Nanobody design against a predicted ester cyclase

The target is a predicted ester cyclase from Neisseriaceae.

Target sequence: MTLTPNQQNVVDFYDMVFNQHKAAEAAEQYLADDYIQHNPTLADGKDGFVASVSPILAAVPTLRAEIKRVIAQDDLVVLHVHMKMHEADIGKAIVDIFRVNADGKLSEHWDVIQDIPEQAANGNGMF

Starting nanobody, numbered sequentially along the chain: QVQLQESGGGLVQAGGSLRLSCAASGQTLINFLVGWFRQAPGKEREFVALIIWIDGNTYYADSVQGRFTISRDNAETTVYLQMNSLKPEDTAVYYCAAKDLRDTDYDDLFNYWGQGTQVTVSS

Here is the predicted structure of the unmutated complex.
């Protein structure tokens, strides 16, 4: 599967943060200086992203994120993600939306996060 | 600018339950990431559970998953840790800690810490 440059940048950023736990380095390399955060649980800006995410990553060194789907339209890249705190965790289903600017930097972010329930009305799973 | 005080610790038999409370003063916890950590004698402080107040998302260490539940009160001043099926290895001082989500300084991961409450689980 071949990703566009924008898709690759978003995937590499996400992996560096949530699988390598290198939030400050990822933010410096991939986030725009005018980065805008829409998740109400994260502080705004590049430094806000790092300050908000780093406590969780430090507390949970086994946290991992598996990207299930990458979708793009215009300057937006969407990730469909299974995030687990540890190997046995049923985890969370996440959709992250990133805007990528003309320089290839991530400039804006939205997300939705759903806890994966143990019971479901269908047998298809969430991914 | 927020002060945290833990309570609810004590001595309990293995298999028993305890509920810890973390009460905030100075301001409410609505803009905070709040966690429970524990430290057994001679060991490093370790993560137990975490809640993001605004959306209620919770995170648990593998060692407590399914046994402990973190929750929050409607008054936005108290976080709870319900500890069930306690084991001797849960014996530790339990600390409440918080991070202001509006703060962009990341030199300190959690800025506010309580004094701790002792939990002792006898076999």

All structures and binding effects described here come from computation, and none has been measured.

Step 1 makes L33D in CDR1, where the leucine rests against target P55 and I56. Our model estimates that the change greatly diminishes binding, so the starting design remains the reference. The variant cannot be placed reliably on the target. A likely reason is that aspartate must shed water to sit on these nonpolar side chains and gets no polar partner in return.

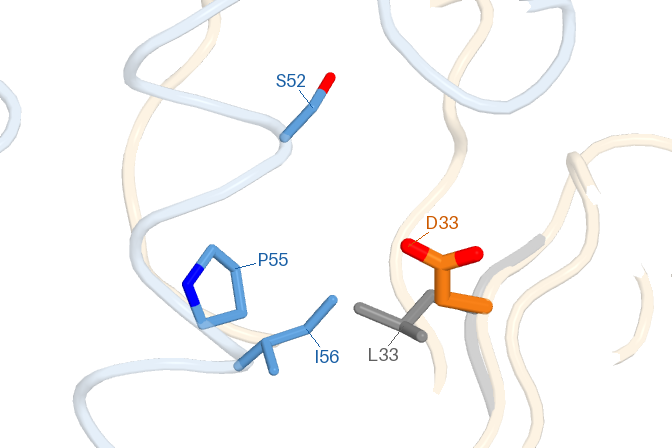
L33D laid onto the earlier design's pose, with the old side chain gray, the new one orange and target S52, P55 and I56 blue. The close-ups each come from a single predicted structure, whose polar contacts are dashed; some don't hold up in repeat predictions, and the text doesn't count them.

Step 2 makes L50W in CDR2, where the leucine only grazes target I56. With this change, the binder is predicted to grip more loosely than the reference, and L50 stays. The tryptophan reaches target I56, A59, V60 and M85, and binder F47 also gains M85. These added contacts do not explain the loss, though the bulky ring may fit with some strain.

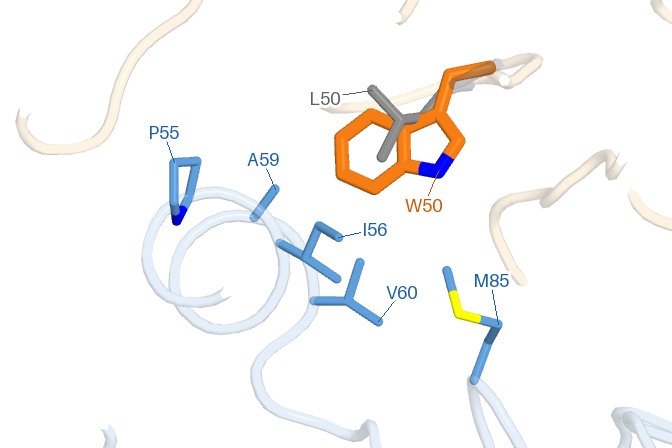
L50W with target P55, I56, A59, V60 and M85.

Step 3 changes the binder by N57V in CDR2 and T104S in CDR3. The asparagine lightly touches target K92, I113 and D115, while the threonine lies against target D47 and G48. What follows is a predicted impairment of binding, and neither change is kept. V57 settles against target K92 and binder L101 gains target S52, but S104 holds only D47. Losing either the threonine methyl or the polar amide could be responsible.

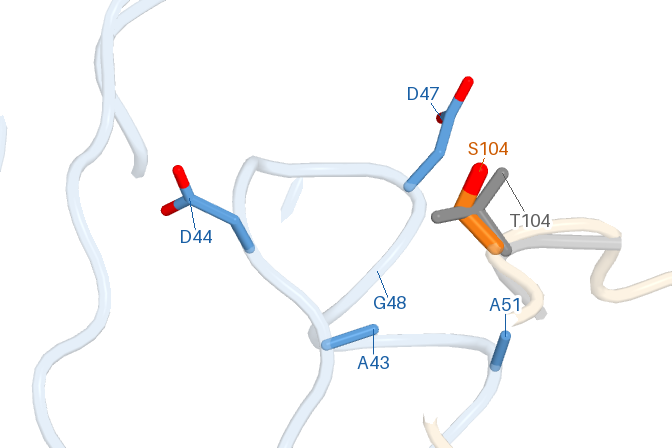
T104S with target A43, D44, D47, G48 and A51.

Step 4 pairs I54L in CDR2 with D103S in CDR3. The isoleucine skims target P40 and T41, and the aspartate skims target A51. After these changes the predicted affinity is higher, and both enter the reference. L54 now packs against P40 and T41, S103 brushes target A43 and A51, and binder Q65 gains target H86. Leucine's branching may suit this target loop better, while serine removes a negative charge near an acidic stretch of the target. Neither can be credited alone.

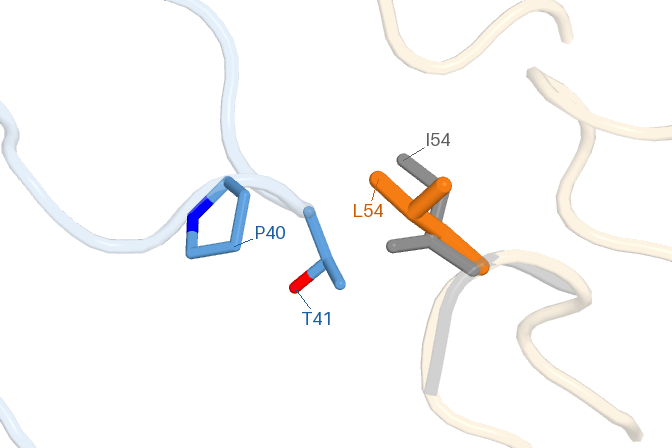
I54L with target P40 and T41.

Step 5 makes N31F in CDR1, where the asparagine has no lasting contact with the target. If the binder takes on this change, its engagement is expected to be enhanced, so F31 joins L54 and S103 in the reference. The phenylalanine makes no lasting contact either, leaving the gain unexplained. An effect on the shape of CDR1 is one possibility.

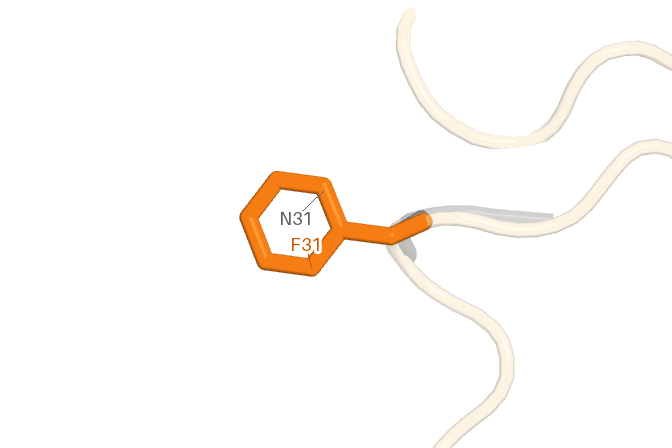
N31F, with no target residue close enough to be drawn.

Step 6 makes D108P at a CDR3 position that does not consistently touch the target. This yields a binder modelled to grip less firmly than the reference, and D108 stays. The proline meets target S54 and A58. Binder L33 gains target I56, and binder Y106 gains target A24 and a hydrogen bond to D47. However, binder T104, Y106 and L109 lose target G48, A51 and S54, respectively. Proline's restricted backbone probably shifts the loop at a net cost.

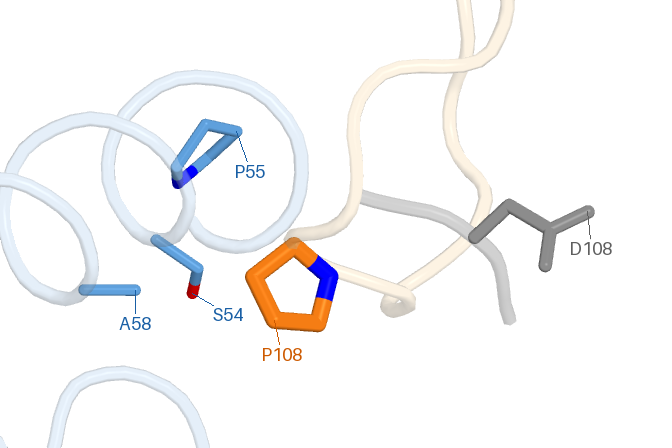
D108P with target S54, P55 and A58, the old binder laid onto the new pose.

Step 7 makes Y106W in CDR3, where the tyrosine lies on the helical target residues D47, V50 and A51. Our model estimates that binding is essentially unchanged, and the reference keeps Y106. The tryptophan covers target A24, D47 and V50 and hydrogen bonds to both the backbone and side chain of D47. Its loss of A51, along with binder L33 losing target P55, may offset those gains.

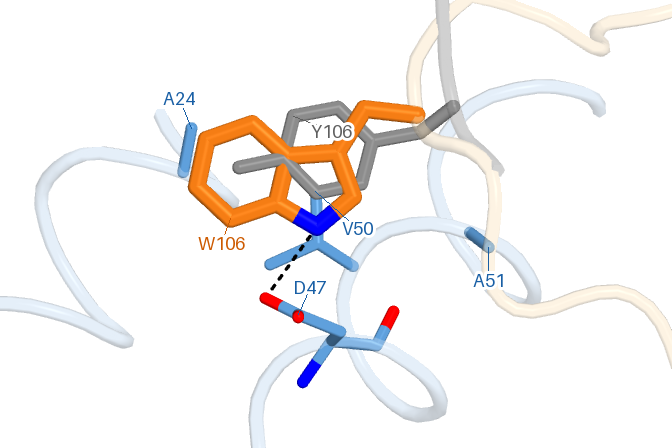
Y106W with target A24, D47, V50 and A51.

Step 8 combines K99R and Y106K in CDR3. The original lysine contacts target P55, and the tyrosine contacts target D47, V50 and A51. Once both changes are made, the binder is predicted to grip about as tightly as the reference, which stands. R99 keeps P55 and adds packing and a backbone hydrogen bond at target A51, while K106 retains V50 and A51. Lysine's hydrocarbon stem may partly replace the ring, or R99 may make up for a loss there.

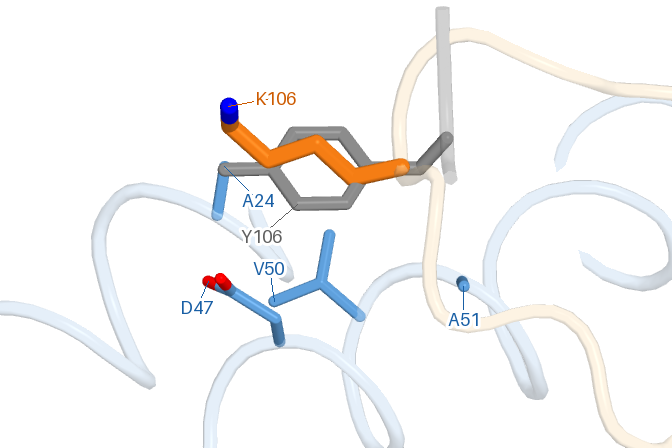
Y106K with target A24, D47, V50 and A51.

Step 9 changes the binder by T104P and Y106R. The threonine sits on target D47 and G48, and the tyrosine on target D47, V50 and A51. The computed result is impaired binding, and the pair is dropped. R106 keeps the tyrosine's packing partners and forms salt bridges with target E28 and D47, while P104 loses G48. Exposed salt bridges often contribute little, and here they may not repay a stiffened loop or a missing ring.

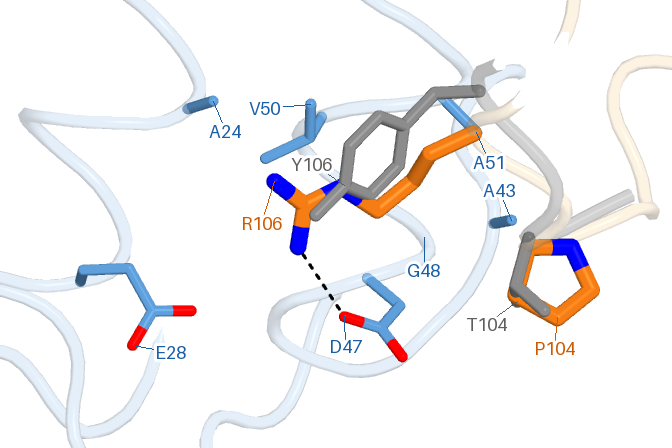
Y106R and T104P with target A24, E28, A43, D47, G48, V50 and A51.

Step 10 pairs Y106R with Y59Q in CDR2. Binder Y59 lies against target M85 and K92, and Y106 against target D47, V50 and A51. After these changes the modelled affinity is lower, so both tyrosines stay. R106 again bridges to target E28 and D47 but loses A51, and Q59 holds only M85. Binder L33 loses target P55, and binder N57 loses the hydrogen bond it makes to target K92 in the reference. A weaker hold on K92 is a plausible cause, though the arginine may contribute.

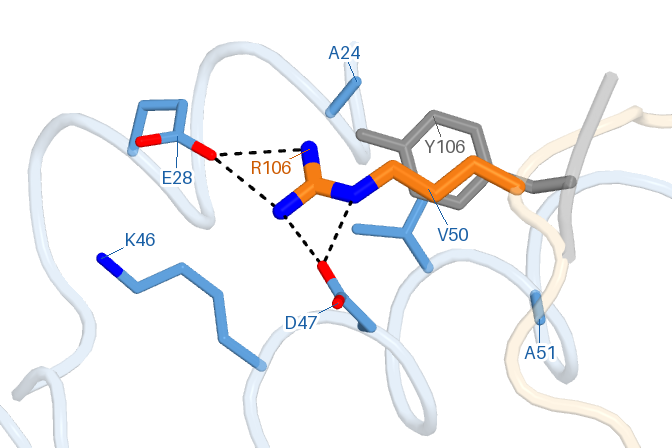
Y106R with target A24, E28, K46, D47, V50 and A51.

Step 11 combines D55N in CDR2 with R102D in CDR3. The aspartate rests on target T41, and the arginine just reaches target A43. If the binder takes on both, its engagement is expected to be severely impaired, and neither is kept. No dependable bound arrangement emerges, so contacts offer no explanation. The charge reversal at binder position 102 might be repelled by target D44 and D47, but it is not tested alone.

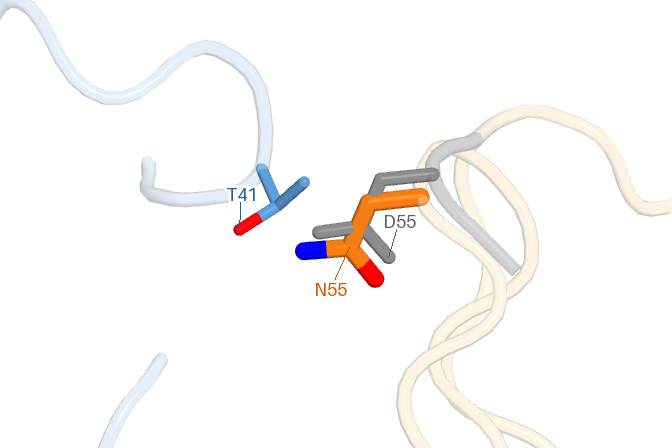
D55N with target T41.

Step 12 makes S103D and Y106E. The serine brushes target A43 and A51, and the tyrosine covers target D47, V50 and A51. The pair yields a binder predicted to grip far less firmly than the reference, and it is set aside. E106 packs only against V50 and brings its negative charge close to target D47. D103 grazes A51, and binder L50 loses target I56. Repulsion and lost packing are the likely costs, perhaps compounded by the restored aspartate.

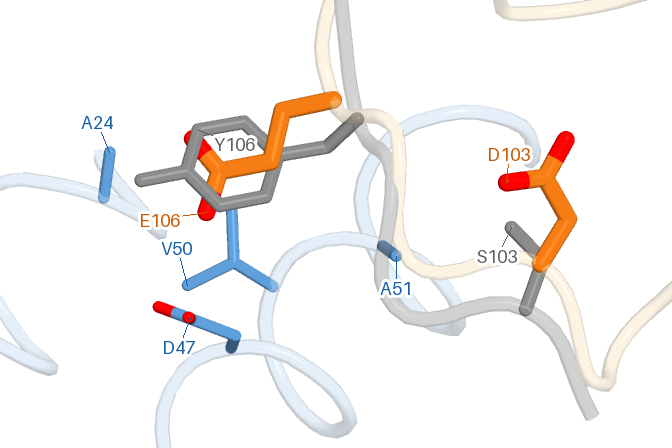
Y106E and S103D with target A24, D47, V50 and A51.

Step 13 makes D55L, replacing the binder aspartate that rests on target T41. Our model estimates that this diminishes binding, and D55 stays. The leucine still contacts T41, and binder Y60 gains a backbone hydrogen bond to target H86. However, binder L33 loses target P55, and binder N57 loses its bond to target K92. The aspartate may help set the CDR2 turn and thus how the binder sits.

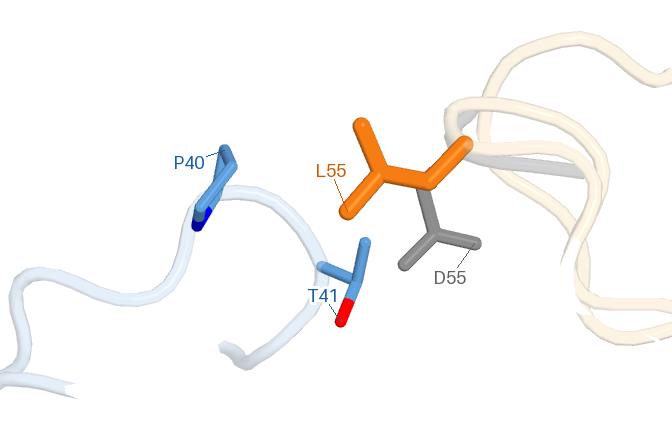
D55L with target P40 and T41.

Step 14 combines Y59F with D105W in CDR3. The tyrosine contacts target M85 and K92, while the aspartate skims target A51. With both changes made, the binder is computed to grip more loosely than the reference, which stands. F59 keeps both partners and adds target I56, but W105 still only skims A51. Binder L33 and N57 gain packing on target I56 and K92, respectively, while binder Y106 loses target D47. The large tryptophan may disturb its neighbor, or the missing hydroxyl may matter.

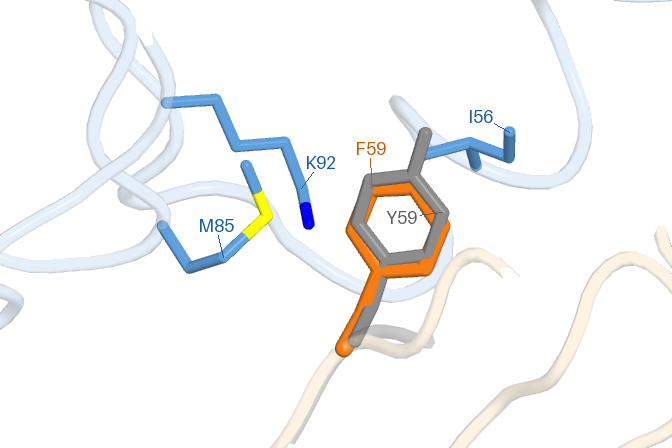
Y59F with target I56, M85 and K92.

Step 15 changes the binder by L54Y in CDR2 and F110S in CDR3. The leucine lies on target P40 and T41, and the phenylalanine on target P55. What follows is a large predicted impairment, and both changes are dropped. The model finds no convincing way to seat this variant. Serine cannot replace an aromatic ring against proline, and tyrosine may be too large for the leucine's place, so either could be the cause.

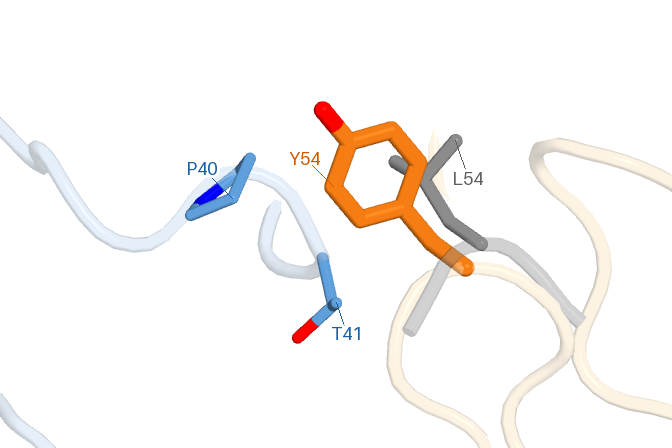
L54Y with target P40 and T41.

Step 16 makes N57T, replacing the binder asparagine that hydrogen bonds to target K92. After the change, predicted affinity is about the same, and the reference keeps N57. The threonine only brushes K92, which suggests that this hydrogen bond contributes little by itself.

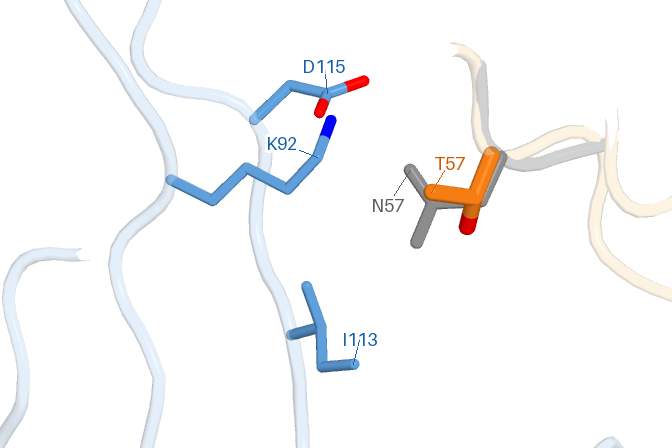
N57T with target K92, I113 and D115.

The best design is the reference set at step 5, carrying N31F, I54L and D103S. It is predicted to bind far better than the start, and its interface is modelled with confidence.

Final sequence: QVQLQESGGGLVQAGGSLRLSCAASGQTLIFFLVGWFRQAPGKEREFVALIIWLDGNTYYADSVQGRFTISRDNAETTVYLQMNSLKPEDTAVYYCAAKDLRSTDYDDLFNYWGQGTQVTVSS

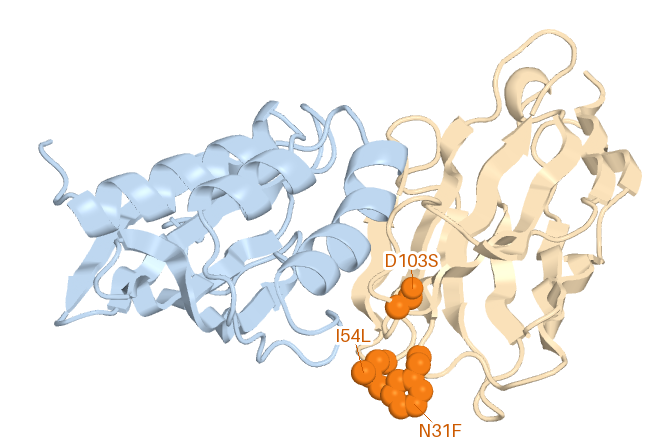
The whole final complex, with the target pale blue, the binder pale orange and the side chains that differ from the start as orange spheres.

The predictions favor nonpolar cover for the target helix around P55 and I56. Binder L33, L50, L109 and F110 supply it, with K99 alongside and framework F47 on target A59 and V60. At the target's P40 and T41 loop, they favor binder L54 and D55, supported by I52 and L101. Binder Y59 and the T58 backbone hold target K92, with Y59 also on target M85, while binder position 57 accepts asparagine or threonine. Along target D47 to A51, the favored design has T104 and an aromatic residue at 106, either tyrosine or tryptophan, although lysine is tolerated together with R99. Binder S103 is favored in combination with L54, and F31 helps without steady contact.

The predictions argue against aspartate at binder position 33, tryptophan at 50, leucine at 55 and proline at 108. Paired changes also caution against adding negative charge to CDR3 near target D47, and against enlarging binder L54 while shrinking F110. Extra contacts and salt bridges do not by themselves improve predicted binding, especially when existing packing is lost.